Substitutions in a nanobody directed at terminal repeat-encoded protein

A glutamate projected from a β-strand of the target, terminal repeat-encoded protein, into a cluster of hydrogen-bond donors on the starting nanobody. The structures described here were computed, and every effect on binding was judged from a predicted interface, without measurement.

Target sequence: MKGLIIMCLKDLIEDYINQDKEIIITVTSTKVIIEADYDVICLPKSKIDIDDLKAYVYGFNRFNIEQIVLKGVE

Starting nanobody: QVQLQESGGGLVQAGGSLRLSCAASGRTDDLINMGWFRQAPGKEREFVATINWYSGRTYYTDSVKGRFTISRDNAKNTVYLQMNSLKPDDTAVYYCAANDDIRGRADDAGHYDYWGQGTQVTVSS

Computed backbone of the complex, before any changes:
């Protein structure tokens, strides 16, 4: 389950990057929230491999991802 | 589960200012976006502004950019809409709205599950 959700999430992030959108990713104690322009997507944190997401985003961070905002937990 | 209460509406002259408040109560821990929609008589409800509780990112409809400012006070679970340079076209019932889950556009009323009762704003010429 986590592998399927993280693959769809990475595809979504790449689509936003290809559209030259600014992306804000917030990881709360319970949620992963992705904002790109007017698009907002909320996913349960329990369904996401957070370490994999962080590694992906930080490897991509030099492009169009503006910041990662972490709340409640790392 | 979340209750929203608007305040601050009223009658004001064109060019004037008003500040709307919306206080959230109940299960507010998981709110994501909280903001404002408005509805004038005979028209569809339209997006005005919203703010993300976590990032603080703000979203505005084009007709209010530069005149309206949305802000939040997370300690009070309250959002504010400062409305400056008001025009008669701003006359409407203003509704506070919030969501705790969203997969879509922040300016789409269909993504908001919690709504206030509305507060009337009337701008006279």
């Amino acid at each position: 389950m986590k592998g399927l959700i993280i693959m769809c999430l990475k595809d979504l992030i790449e689509d936003y990057i290809n559209q030259d959108k600014e992306i804000i990713i917030t990881v709360t104690s319970t949620k992963v929230i992705i904002e790109a322009d007017y698009d907002v997507i909320c996913l349960p944190k329990s369904k996401i491999d957070i370490d994999d997401l962080k590694a992906y985003v930080y490897g991509f961070n030099r492009f169009n991802i503006e910041q990662i905002v972490l709340k409640g937990v790392e | 589960q979340v209750q929203l209460q608007e305040s601050g509406g009223g009658l004001v002259q064109a060019g004037g200012s008003l500040r709307l408040s919306c206080a959230a109560s109940g299960r507010t821990d998981d709110l994501i976006n909280m903001g404002w929609f408005r509805q004038a008589p005979g028209k569809e409800r339209e997006f005005v502004a919203t703010i993300n509780w976590y990032s603080g990112r703000t979203y505005y409809t084009d007709s209010v950019k530069g005149r309206f400012t949305i802000s939040r006070d997370n300690a009070k679970n309250t959002v504010y809409l400062q409305m400056n340079s008001l025009k008669p076209d701003d006359t409407a019932v203003y509704y506070c709205a919030a969501n705790d889950d969203i997969r879509g556009r922040a300016d789409d009323a269909g993504h908001y599950d919690y709504w206030g009762q509305g507060t009337q704003v009337t701008v006279s010429s």

Residues are numbered sequentially along each chain, without an antibody numbering scheme. The glutamate, target Glu35, accepted hydrogen bonds from Asn52, Ser55 and Tyr59 in the binder's CDR2. CDR3 paired backbone to backbone with target Tyr38, Val40 and Cys42, while CDR1 met target Lys31, Ile33 and Cys42. Each step altered the current lead, the best design up to that point, and was compared with it.

1. Introducing proline in place of Tyr54, in CDR2, raised the predicted affinity. Proline gave up the tyrosine's contact with target Thr26 but stayed against Thr28 and Ile33, and binder Arg57 gained a hydrogen bond to the backbone of target Asp37. A compact, rigid ring may have steadied the loop while still covering this patch. The variant became the current lead.

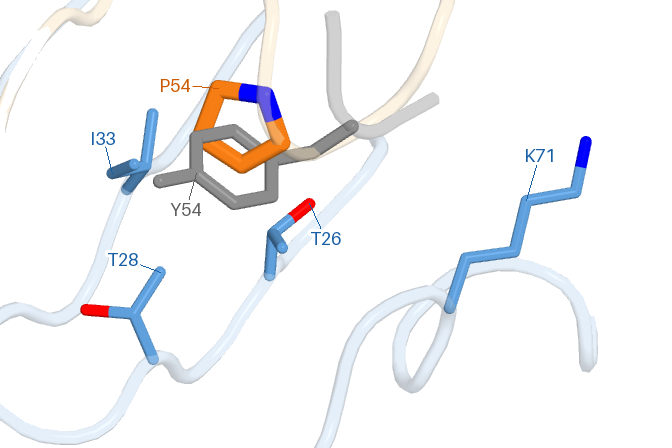
Proline (orange) in place of binder Tyr54 (gray), with target Thr26, Thr28, Ile33 and Lys71 in blue. These views use one predicted model apiece and draw its polar contacts as dashes; the text counts only contacts that most of the models share.

2. The variant with alanine in place of Ile102, in CDR3, was modelled as a weaker binder. Alanine still touched target Val40 and paired with the Cys42 backbone, but binder Ile32 lost Cys42 and binder Arg103 lost target Ile41. The isoleucine probably helped to seat its neighbours, so it was retained.

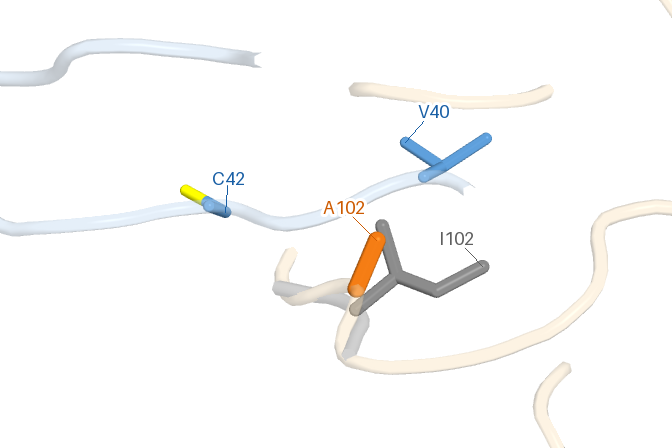
Alanine in place of binder Ile102, beside target Val40 and Cys42.

3. With valine in place of Asp100, in CDR3, predicted binding was essentially preserved. The aspartate had only grazed target Lys31 in the current lead, whereas the valine variant made a backbone hydrogen bond to it. Such a bond needs no particular side chain, and the acidic group appeared dispensable. The lead was unchanged.

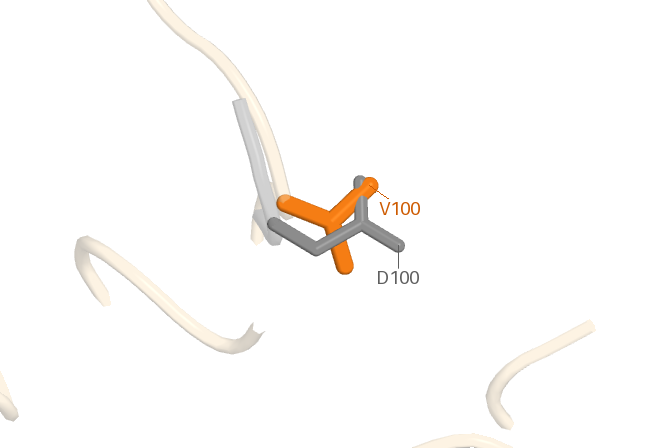
Valine in place of binder Asp100, with no target residue near enough to draw.

4. Introducing isoleucine in place of Asn52, in CDR2, sharply lowered the predicted affinity. Isoleucine lay against target Glu35 but could not donate the asparagine's hydrogen bond, and binder Arg57 withdrew from Glu35 and Asp37. New contacts, including a bond from binder Tyr59 to the Asp37 backbone, did not compensate. Covering a carboxylate with hydrocarbon was the likely cost, and asparagine stayed.

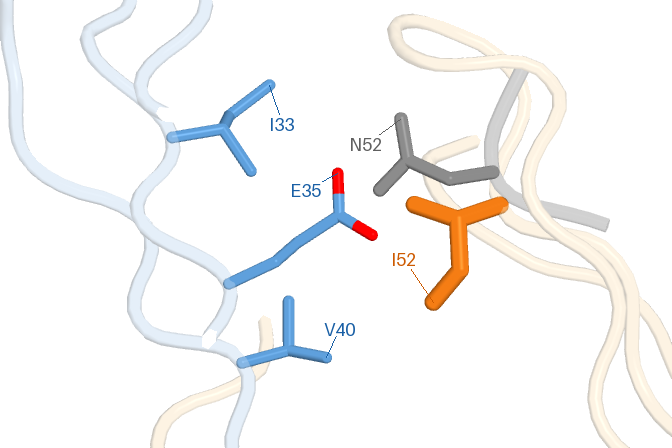
Isoleucine in place of binder Asn52, with target Ile33, Glu35 and Val40.

5. The variant with glycine in place of Arg103 and glutamate in place of Asp107, both in CDR3, appeared a much weaker binder in the model. Position 103 lost target Ile41 and only brushed Val40, while position 107 remained against Tyr38. Binder Ile102 lost Val40 and its backbone pairing with Cys42, although binder Arg105 gained a salt bridge to target Asp39. Glycine may have loosened the paired segment, but the substitutions were not separated, and neither was kept.

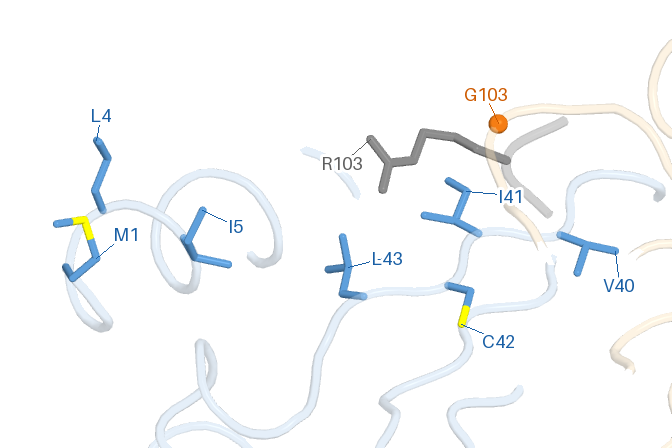
Glycine in place of binder Arg103, with target Val40, Ile41, Cys42 and Leu43 among the surrounding residues.

6. With leucine in place of Asn52 in CDR2 and glutamine in place of Arg105 in CDR3, predicted binding was greatly diminished. The original residues had bonded to target Glu35 and rested on target Tyr38, respectively. The variant could not be placed reliably on the target, so its contacts could not be read, nor the loss assigned to either substitution. Both were discarded.

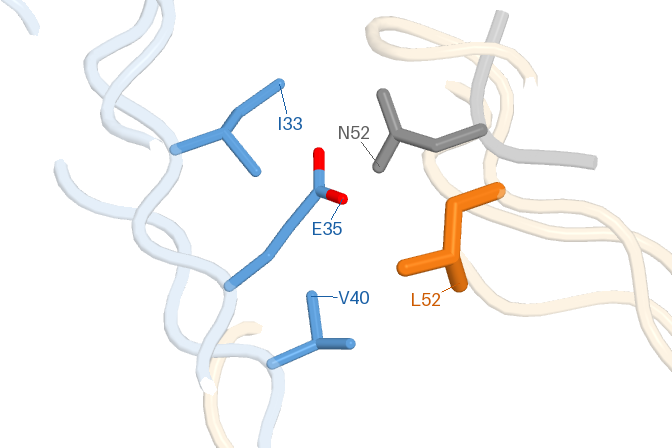
Leucine in place of binder Asn52, shown with target Ile33, Glu35 and Val40.

7. Introducing valine in place of Ile32, in CDR1, raised the predicted affinity. Valine kept the contacts with target Ile33 and Cys42 and added Lys31, with which binder Asp30 now formed a salt bridge. The slightly smaller branched side chain may have let CDR1 settle closer without giving up hydrophobic contact. This design, which also carried Pro54, became the current lead.

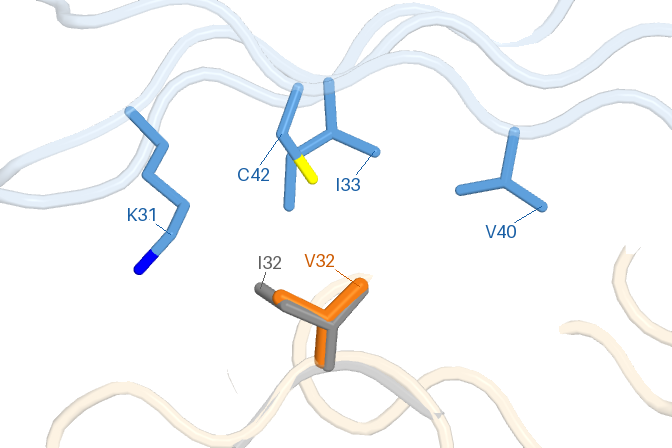
Valine in place of binder Ile32, among target Lys31, Ile33, Val40 and Cys42.

8. The variant with tryptophan in place of Ile102 was predicted to bind far more weakly. Contact with target Val40 and backbone pairing with Cys42 both persisted, and only a hydrogen bond from binder Arg103 to the Cys42 backbone disappeared. The contacts hardly explained so large a decline. Since alanine had also fared worse, a medium-sized, strand-favoring side chain seemed to fit best, and isoleucine remained.

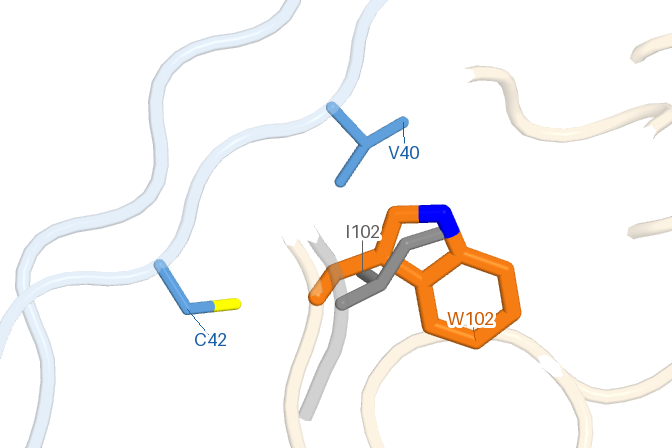
Tryptophan in place of binder Ile102, next to target Val40 and Cys42.

9. With aspartate in place of Pro54, computed binding was diminished. The residue left target Thr28 and Ile33 and touched Lys71 instead, without forming a salt bridge. Both tyrosine and proline had offered that patch a nonpolar ring, which a small charged group presumably could not replace. Proline was retained.

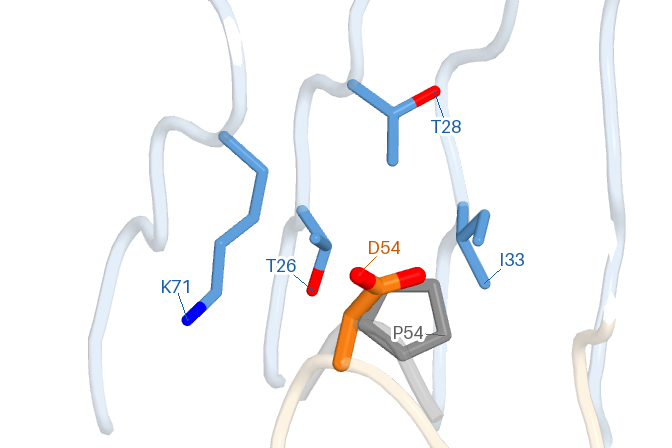
Aspartate in place of binder Pro54, with target Thr26, Thr28, Ile33 and Lys71.

10. Introducing aspartate in place of Ser55, in CDR2, greatly lowered the predicted affinity. The serine had donated a hydrogen bond to target Glu35, whereas the variant had no dependable bound arrangement. Exchanging a donor for a negative charge beside the glutamate plausibly caused repulsion, and the substitution was dropped.

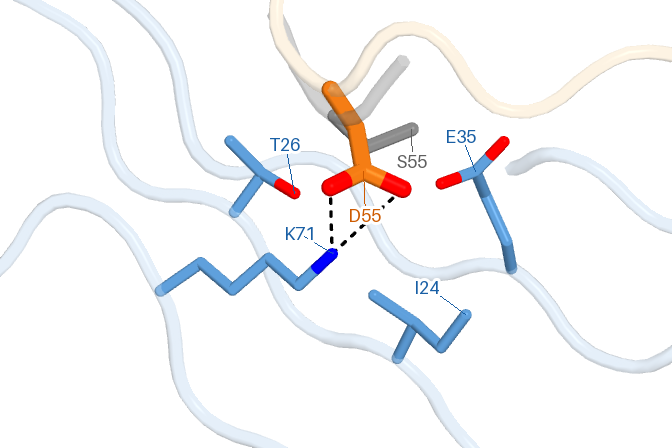
Aspartate in place of binder Ser55, with target Ile24, Thr26, Glu35 and Lys71.

11. The variant with tyrosine in place of Arg105 emerged from modelling as a much weaker binder. Arginine had lain against target Tyr38, but with tyrosine the binder's position became uncertain, leaving no contacts to interpret. A flexible cation may suit a site between the aromatic Tyr38 and acidic Asp39 of the target better than a neutral ring does. Arginine stayed.

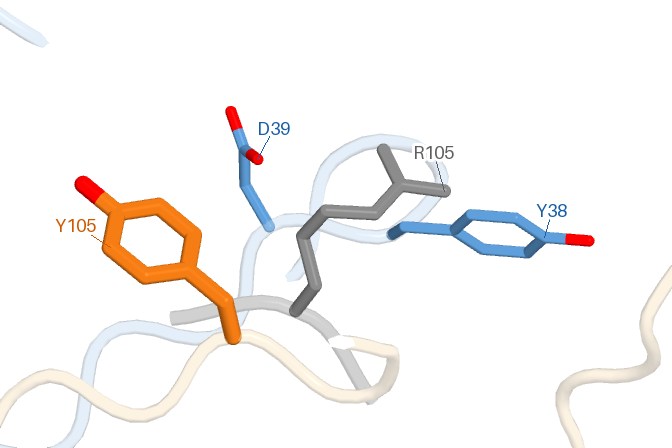
Tyrosine in place of binder Arg105, near target Tyr38 and Asp39.

12. With leucine in place of Asn52, this time alone, predicted binding was severely diminished. Leucine touched target Glu35 and Val40, but the hydrogen bond to Glu35 was gone. Binder Arg57 again left Glu35 and Asp37, here forming a salt bridge with target Glu22. The parallel with isoleucine suggested that position 52 needed a polar donor, and the lead stood.

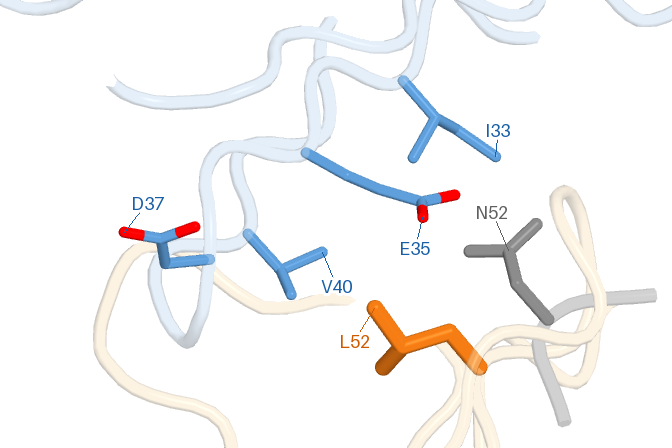
Leucine in place of binder Asn52, with target Ile33, Glu35, Asp37 and Val40.

13. Introducing alanine in place of Tyr59, in CDR2, lowered the predicted affinity. Alanine still met target Tyr38, as did binder Phe47 in the framework, but the hydroxyl's bond to target Glu35 was lost, along with the bond from binder Arg103 to the Cys42 backbone. Tyrosine was kept, its likely value being that it reached both Glu35 and Tyr38.

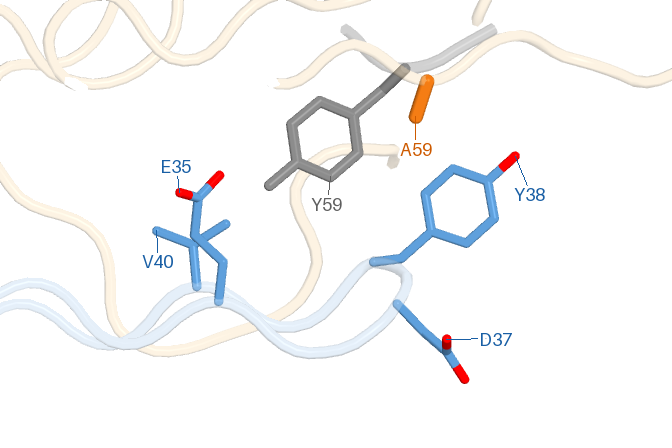
Alanine in place of binder Tyr59, with target Glu35, Asp37, Tyr38 and Val40.

14. The variant with serine in place of Arg57 in CDR2 and tryptophan in place of Asp101 in CDR3 was modelled as a stronger binder. Serine traded the arginine's contacts with target Ile24 and Asp37 for a hydrogen bond to Glu35, and binder Tyr59 now touched Asp37. Where aspartate had scarcely reached target Cys42, tryptophan spread across Lys31, Cys42, Leu43 and Pro44. Either the added donor or the larger nonpolar contact could have outweighed the loss of the bond from binder Arg103 to Cys42. Both substitutions entered the current lead.

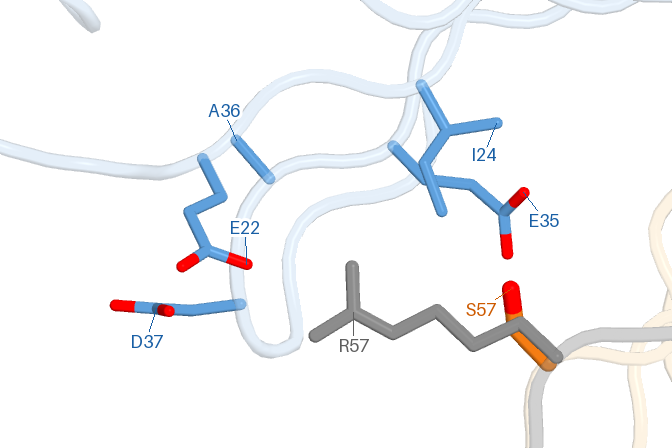
Serine in place of binder Arg57, with target Glu22, Ile24, Glu35, Ala36 and Asp37.

15. With serine in place of Asp30, in CDR1, predicted binding was greatly diminished. The aspartate had hydrogen-bonded to target Thr30 and held Lys31 through a backbone bond and a salt bridge, whereas serine made no lasting contact. The binder shifted: its Val32 lost target Lys31 and Ile33, and its Asn52 lost the bond to Glu35, although Pro54 and Ser55 found new contacts. Aspartate, apparently an anchor for this end of the interface, was retained.

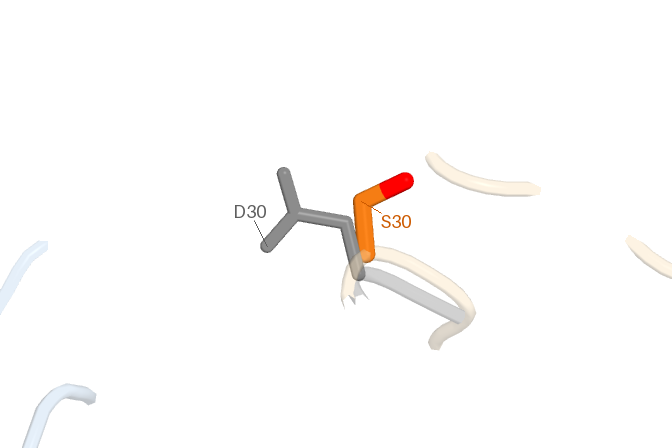
Serine in place of binder Asp30, with the old binder laid onto the new pose and no target residue near enough to draw.

16. Introducing asparagine in place of Ser57 left the predicted affinity about the same. Asparagine maintained the hydrogen bond to target Glu35 and added contact with Ile24, while binder Tyr59 lost target Asp37. Either small neutral donor seemed adequate, and the lead kept serine.

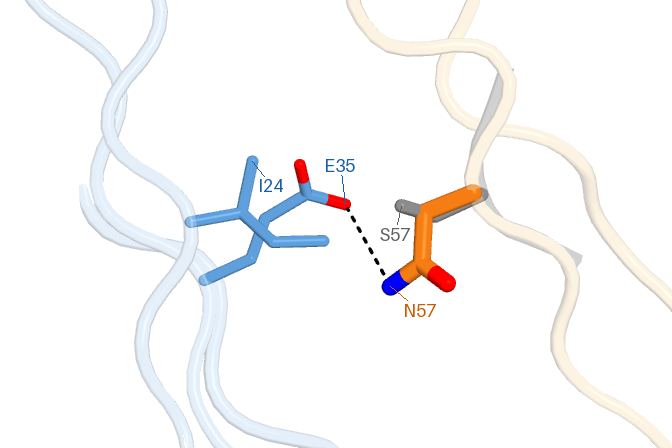
Asparagine in place of binder Ser57, beside target Ile24 and Glu35.

17. The variant with lysine in place of Gly110, in CDR3, seemed no different as a binder in the model. Neither residue made persistent contact with the target, so the added charge probably had no partner there. Glycine was left in place.

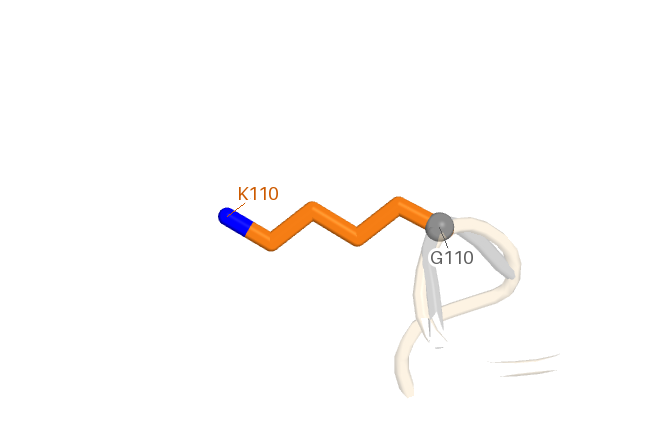
Lysine in place of binder Gly110, with no target residue within drawing range.

The best design overall came from step 14 and carried Val32, Pro54, Ser57 and Trp101. It was predicted to bind far better than the starting nanobody, with a confidently modelled interface.

Final nanobody: QVQLQESGGGLVQAGGSLRLSCAASGRTDDLVNMGWFRQAPGKEREFVATINWPSGSTYYTDSVKGRFTISRDNAKNTVYLQMNSLKPDDTAVYYCAANDWIRGRADDAGHYDYWGQGTQVTVSS

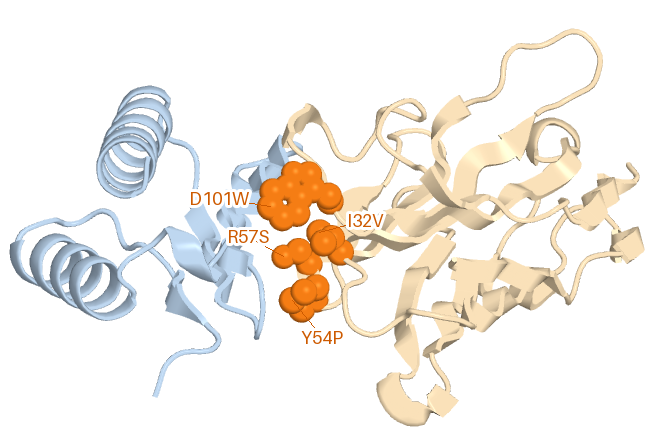
The whole final complex, with the target in pale blue, the binder in pale orange and the side chains that differ from the start as orange spheres.

The predictions favored a binder that surrounded target Glu35 with neutral hydrogen-bond donors: asparagine at 52, serine at 55, tyrosine at 59, and serine or asparagine at 57. Along the target segment from Tyr38 to Cys42, they favored CDR3 backbone pairing, with the medium-sized Ile102 against Val40, Arg103 over Ile41 and Arg105 against Tyr38. Around target Lys31 and Ile33, the preferred binder residues were acidic Asp30 and compact, nonpolar Val32 and Pro54. Tryptophan at 101 covered target Cys42 to Pro44, although its benefit was seen only together with Ser57.

Binder positions 100 and 110 tolerated the substitutions tried. The changes to avoid, on these predictions, were hydrocarbon at 52, negative charge at 54 or 55, a much smaller or larger residue at 102, tyrosine at 105, glycine at 103 combined with glutamate at 107, and loss of the Tyr59 side chain or the Asp30 carboxylate.